Interviewer: The site features a target lysine on a loop, surrounded by binder carbonyl groups. These are the starting sequences.

Target, a CCCH zinc finger protein from Lamiales: MLLQMNGNKEFDVPSLTLKESSGLELTHDDFHDLLDEALYESDDFRMYGYKVTRCPRRYRHNWMSCPFMHFGEKARRRDPRLYNYVGILCPDHKDGMCLRGDSCVFAHGAFEHWLHPDKYRTRMCNARAFCSRRVCFFAHSVQELRQETCYPWY

Starting minibinder, 92 residues: MEKRYKVRLEIDVYESEDFDFDEEPISGPVLEGEVTESELEKIKDLLERYPGVNVLYFDENLDENTVTIEILYFQKKDGNIIEELKKLLGLQ

Structure prediction before any mutation:
Amino acid sequence: MLLQMNGNKEFDVPSLTLKESSGLELTHDDFHDLLDEALYESDDFRMYGYKVTRCPRRYRHNWMSCPFMHFGEKARRRDPRLYNYVGILCPDHKDGMCLRGDSCVFAHGAFEHWLHPDKYRTRMCNARAFCSRRVCFFAHSVQELRQETCYPWY
Amino acid sequence: MEKRYKVRLEIDVYESEDFDFDEEPISGPVLEGEVTESELEKIKDLLERYPGVNVLYFDENLDENTVTIEILYFQKKDGNIIEELKKLLGLQ
């Protein structure tokens, strides 16, 4: 059995139900917007899917407003379940370049670092309950605060 | 002429990419302006290229031609994207 496949693992997507009683017709863009909103509500998607899952869209679109991964973009993340990197910023990842590439055991960039399961929501958000970010690295209440993973060798 | 957009940039600024648990983040500015489509593309390119800049949210309302971008910026000592963004938004 292969545990390290070259694919993104499945994650739960909330069921989408659209109300036809409003008289609004679904467009292609409306469906994508609703699907994206449901994904953004999941901690598992933020940690394991955001900018990790290869984008399934086959049309030109704004990558900055897309939760999926596109090769060459700054926000690209390696899947932390498939790549054994830790939630520590790579000291050699300057301007998006590290000579160790995907084999590096350190996080490359802010998204790999702060969305890593070892770091996600281990700090309080400055905006607390008023934060409106779709993807926020930080906790908005003490109940959301997670314990940071300590590495004995670091 | 070109389509025009009302753009709102919400920027949180930190002085370090690896800030400590006790480090207090600095709330940065909210920048607003009206730009052409070509100027919006310049803003998007700048945000993608500029060191320490991370776009957390990009919302386009095509019916009202409005764009809201939420940015997490880890500022380097010798750089300041805020001044460049102000120029592109016509705030200088």

How do they meet?

Designer: That lysine, K74, hydrogen-bonds to the backbone of binder residues L47, E48, Y50 and V53. The binder's third strand runs past target M64, F111 and R134, while a binder loop reaches target W114 and F138. Every structure here, like every gain, loss or tie, is a computed estimate rather than a measurement.

Interviewer: The first step combines F21W in that binder loop with N54S in the third strand. What happens to complex formation?

Designer: It is predicted to be disfavoured. In the starting design, F21 rests against target R123 and N54 against target F111. With a larger ring at one position and a shorter side chain at the other, the binder has no reliable placement. Either replacement could be responsible.

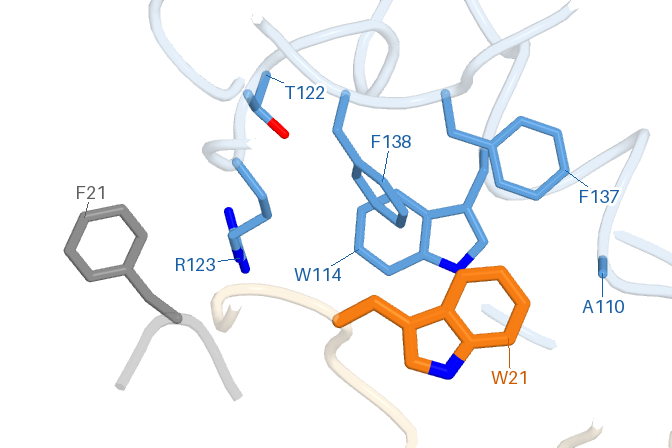
F21W overlaid on the earlier pose near target W114, R123 and F138, with the old side chain gray, the new one orange and target residues blue. In every panel, a dashed line is a polar contact in that particular model; the discussion ignores those that don't recur across predictions.

Interviewer: Would a variant with E48K and F58Y bind less well than the starting design?

Designer: Yes, less well, by prediction. E48, in the first helix, hydrogen-bonds with target K74, and F58, in the third strand, lies against target N62, M64 and S65. One replacement reverses a charge and the other adds a hydroxyl. The resulting pose is uncertain, and their effects cannot be separated here.

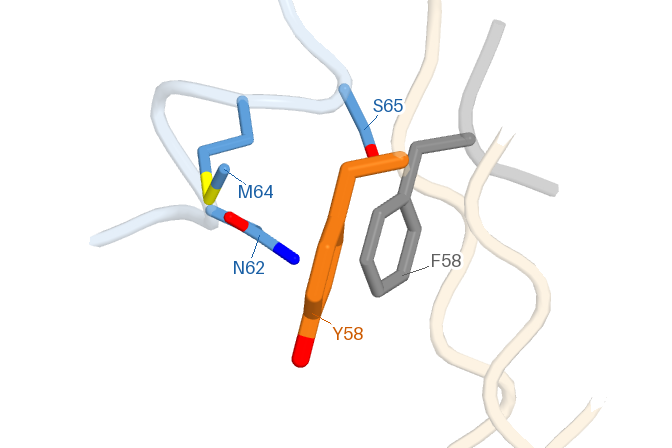
F58Y beside target N62, M64 and S65.

Interviewer: Does Y57E, in the third strand, make the binder hold more tightly?

Designer: Yes, more tightly in the model, and it becomes the current lead. The tyrosine leans on target R134; glutamate keeps that contact and adds a hydrogen bond to the arginine's backbone. An acid plausibly suits this basic patch, but the pose also shifts. Binder F21 leaves target R123 for L89 and H113, binder D22 pairs with target K119, and binder P25 loses target N126. The benefit may be spread across these changes.

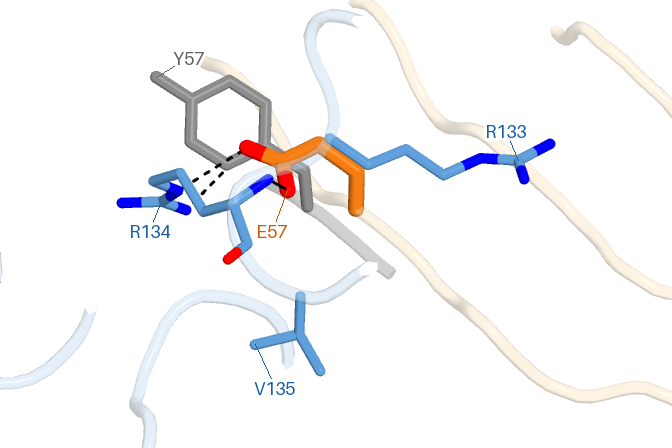
Y57E with target R133, R134 and V135.

Interviewer: What does P51I, in the loop after the first helix, do to complex formation?

Designer: The prediction disfavours it. Proline only grazes target D95, and isoleucine makes no lasting contact. Binder K76 gains a salt bridge to D95 and F21 moves onto target F138, but the contacts with target L89, H113 and K119 just described disappear. Proline's rigidity may help shape the turn that holds target K74.

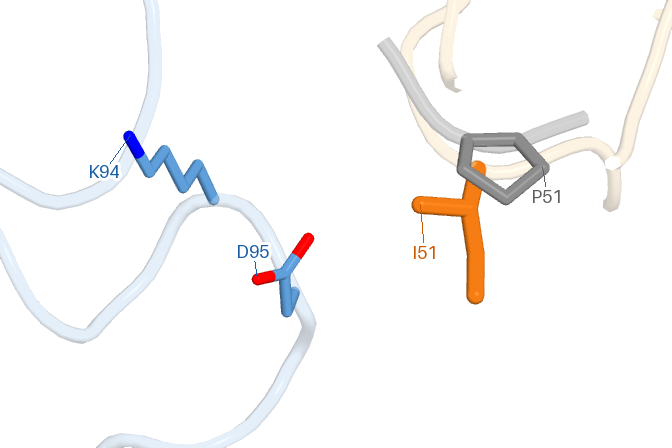
P51I near target K94 and D95.

Interviewer: Would N54K bind less well than the current lead?

Designer: Yes, much less well, as modelled. In the lead, this third-strand asparagine sits against target A110. With lysine, no convincing complex emerges. A long, charged side chain may fit poorly beside the nonpolar A110 and F111.

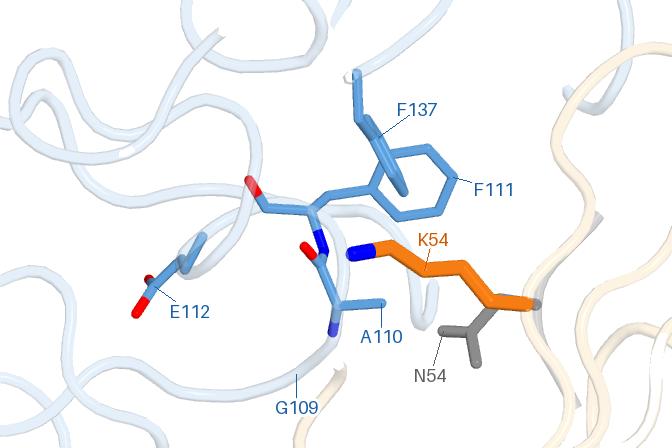
N54K superposed on the earlier pose, near target A110, F111 and F137.

Interviewer: Does L47D, in the first helix, tighten binding?

Designer: No, predicted binding is far weaker, and the pose becomes unreliable. L47 bonds to target K74 through its backbone, which aspartate could also do in principle. I infer that the leucine side chain helps hold that backbone in place, something a short acid does poorly.

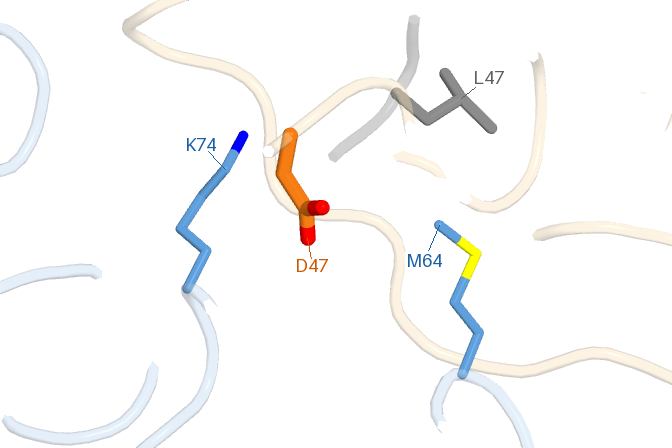
L47D overlaid on the earlier pose, with target M64 and K74.

Interviewer: How do E48D and F58V together affect complex formation?

Designer: It is predicted to be strongly disfavoured, with no dependable pose. Aspartate keeps the charge at 48 but shortens the reach toward the backbone of target K74. Valine removes the ring lying across target N62, M64 and S65. Both losses could matter, and this step cannot apportion them.

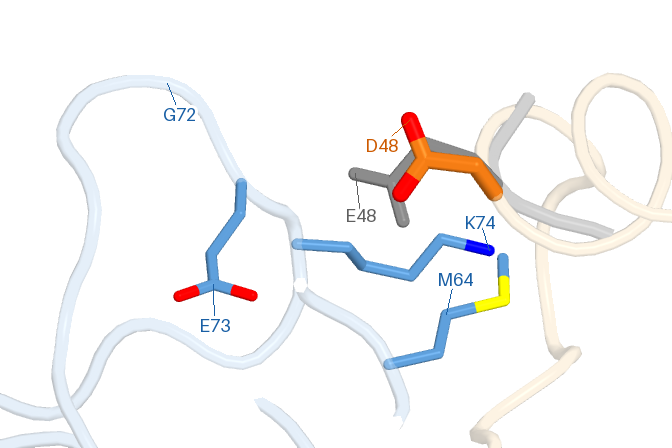
E48D beside target M64, G72, E73 and K74.

Interviewer: Would R49D, also in the first helix, weaken binding?

Designer: Yes, it is expected to weaken it greatly. The arginine hardly reaches target K74, yet the aspartate variant has no settled placement, so direct contacts do not explain this. An acid near the helix's C-terminal end might destabilise the binder itself.

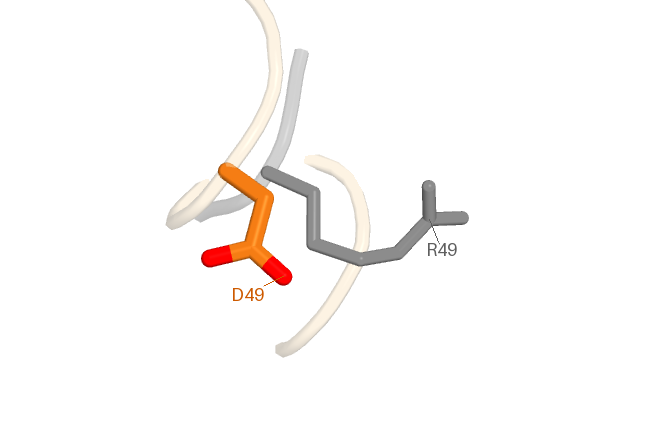
R49D, with no target residue near enough to draw.

Interviewer: Does E57F bind more tightly than the current lead?

Designer: No, about as tightly in the prediction, so glutamate stays. Phenylalanine still rests on target R134 but gives up the hydrogen bond. The pose shifts: binder E17 bonds through its backbone to target W114, and binder D18 meets target H113 and K119, replacing contacts made by F21 and D22. Neither the acid nor its hydrogen bond appears essential at 57.

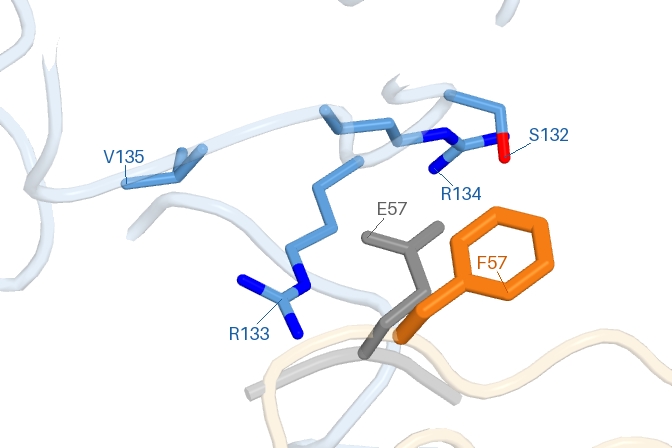
E57F with target S132, R133, R134 and V135.

Interviewer: What is the effect of F58T on complex formation?

Designer: It is heavily disfavoured in the model, and the binder's position becomes uncertain. This replacement stands alone, so the loss belongs to position 58. A small, polar threonine probably cannot cover target N62, M64 and S65 as the phenyl ring does.

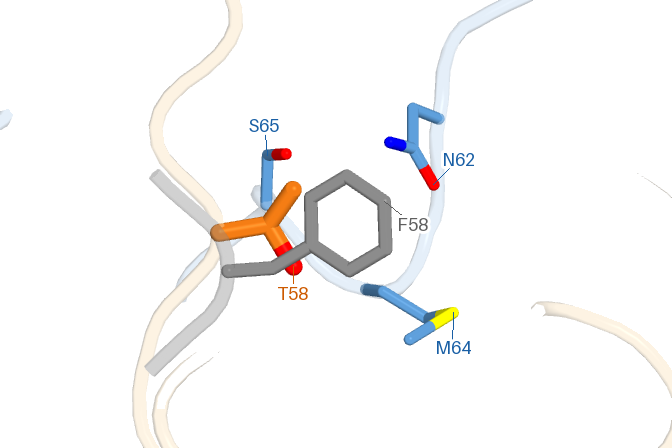
F58T facing target N62, M64 and S65.

Interviewer: Would E60S, further along that strand, bind less well?

Designer: Yes, far less well, by the computation. E60 only brushes target N62, yet serine leaves no trustworthy pose. So faint a contact does not account for so large a drop.

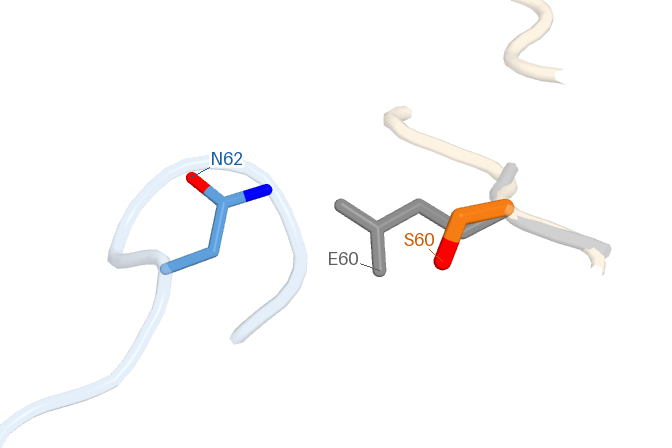
E60S laid over the earlier pose, near target N62.

Interviewer: Does E48K on its own bind more tightly than the current lead?

Designer: No, it is predicted to bind much less tightly, without a clear pose. Glutamate engages target K74 through both its backbone and its side chain. Lysine cannot accept a hydrogen bond with its side chain, and it brings positive charge toward another lysine. It is damaging by itself, although that leaves the earlier F58Y unresolved.

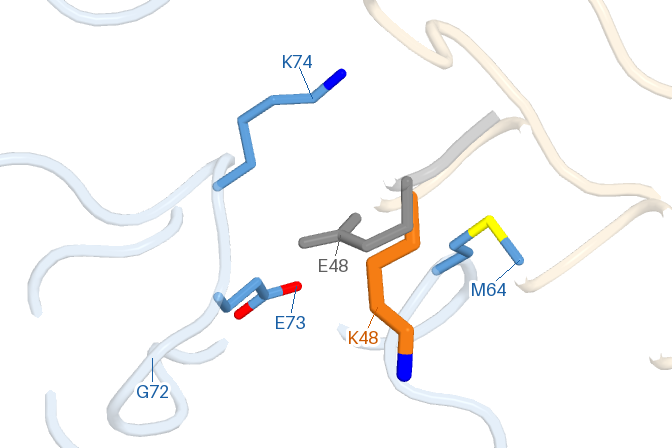
E48K next to target G72, E73 and K74.

Interviewer: Next come D45E in the first helix and E70D in the fourth strand. What happens to complex formation?

Designer: It is predicted to be strongly favoured, and both replacements enter the current lead. Position 45 has no steady target contact before or after. At 70, either acid lies against target R133 and forms a salt bridge with it. The pose shifts: binder E17 gains target L89 and a backbone bond to W114, while D18 takes over target K119 from D22, and F21 leaves target L89 and H113. Glutamate may stabilise the helix, or the shorter aspartate may seat the strand differently, but neither can be credited alone.

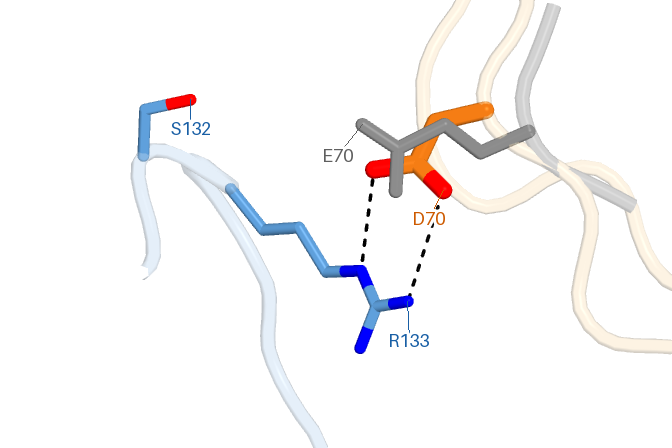
E70D with target S132 and R133.

Interviewer: Would the loop replacement D18E bind less well than this lead?

Designer: Yes, much less well in the model. Aspartate forms a salt bridge with target K119, whereas glutamate finds no stable partner. Binder E17 also loses its bond to target W114, and F19 loses its hold on target R123, although E57 gains contact with target R134. One extra methylene seems enough to unsettle the loop despite the unchanged charge.

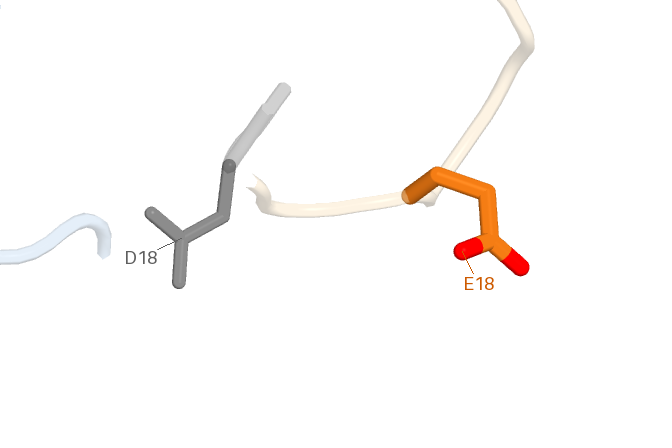
D18E with the old binder overlaid on the new pose, and no target residue close enough to show.

Interviewer: Do L47S and Y50I together give tighter binding?

Designer: No, modelled binding is far weaker, with no credible pose. Both original residues, in the first helix and the loop after it, offer backbone hydrogen bonds to target K74. Losing their bulky side chains may distort that turn. This fits the L47D result, though the two replacements cannot be judged separately.

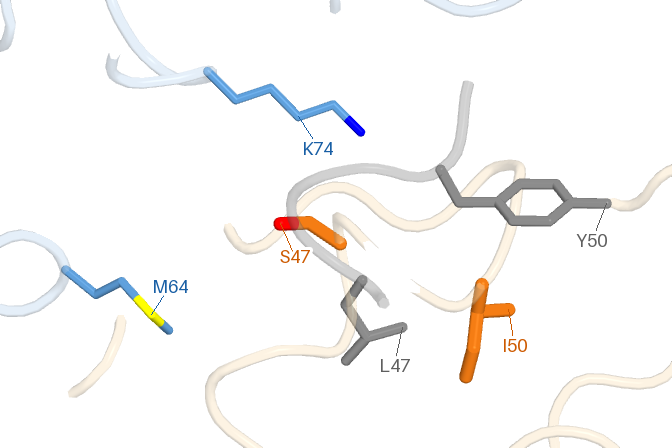
L47S and Y50I near target M64 and K74.

Interviewer: And what does the loop replacement F21P do to complex formation?

Designer: It is predicted to be favoured, and it joins the current lead. Phenylalanine touches target R123, M124 and L145; proline keeps R123 and settles against W114 and F138. Its compact ring may suit those aromatics while stiffening the loop. Binder E57 gains target R133, and K76 pairs with target D95. The backbone bonds from E17 and F19 disappear, as does the D18 salt bridge, so that bridge is evidently not indispensable.

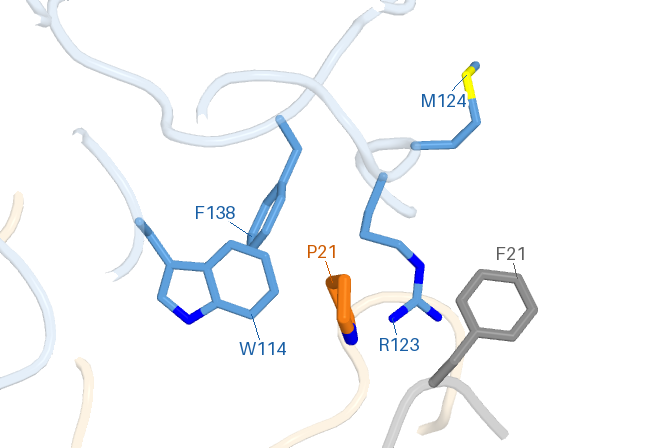
F21P with the old binder overlaid on the new pose, near target W114, R123, M124 and F138.

Interviewer: Which design comes out best overall?

Designer: The one carrying F21P, D45E, Y57E and E70D. It is predicted to bind far better than the start, with a confidently modelled interface.

Final sequence: MEKRYKVRLEIDVYESEDFDPDEEPISGPVLEGEVTESELEKIKELLERYPGVNVLEFDENLDENTVTIDILYFQKKDGNIIEELKKLLGLQ

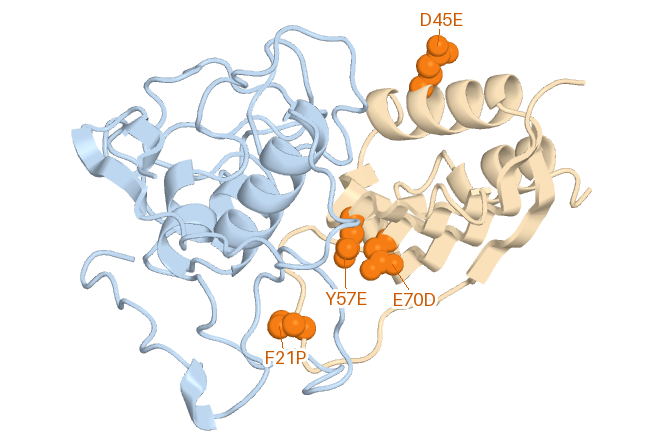
The whole final complex, with the target pale blue, the binder pale orange and side chains that differ from the start as orange spheres.

Interviewer: What does this target want from a binder?

Designer: The predictions favour a well-supported turn that presents the backbones of binder 47, 48, 50 and 53 to target K74, with leucine at 47, glutamate at 48 and proline at 51. They favour nonpolar coverage from the third strand: V55 and the F58 ring on target M64, and L56 on target F111 and F137, with asparagine kept at 54. In the binder loop, F19 and a compact P21 cover target W114 and F138.

Acids line the target's arginines in the best model: binder D20 at R123, D22 at R128, E57 at R134 and D70 at R133. Phenylalanine also serves at 57, and D70 is supported only in combination with E45.

The predictions argue against lysine at 48 or 54, aspartate at 47, threonine in place of the ring at 58, and a longer acid at 18. They also favour keeping R49 and E60, even though both scarcely contact the target.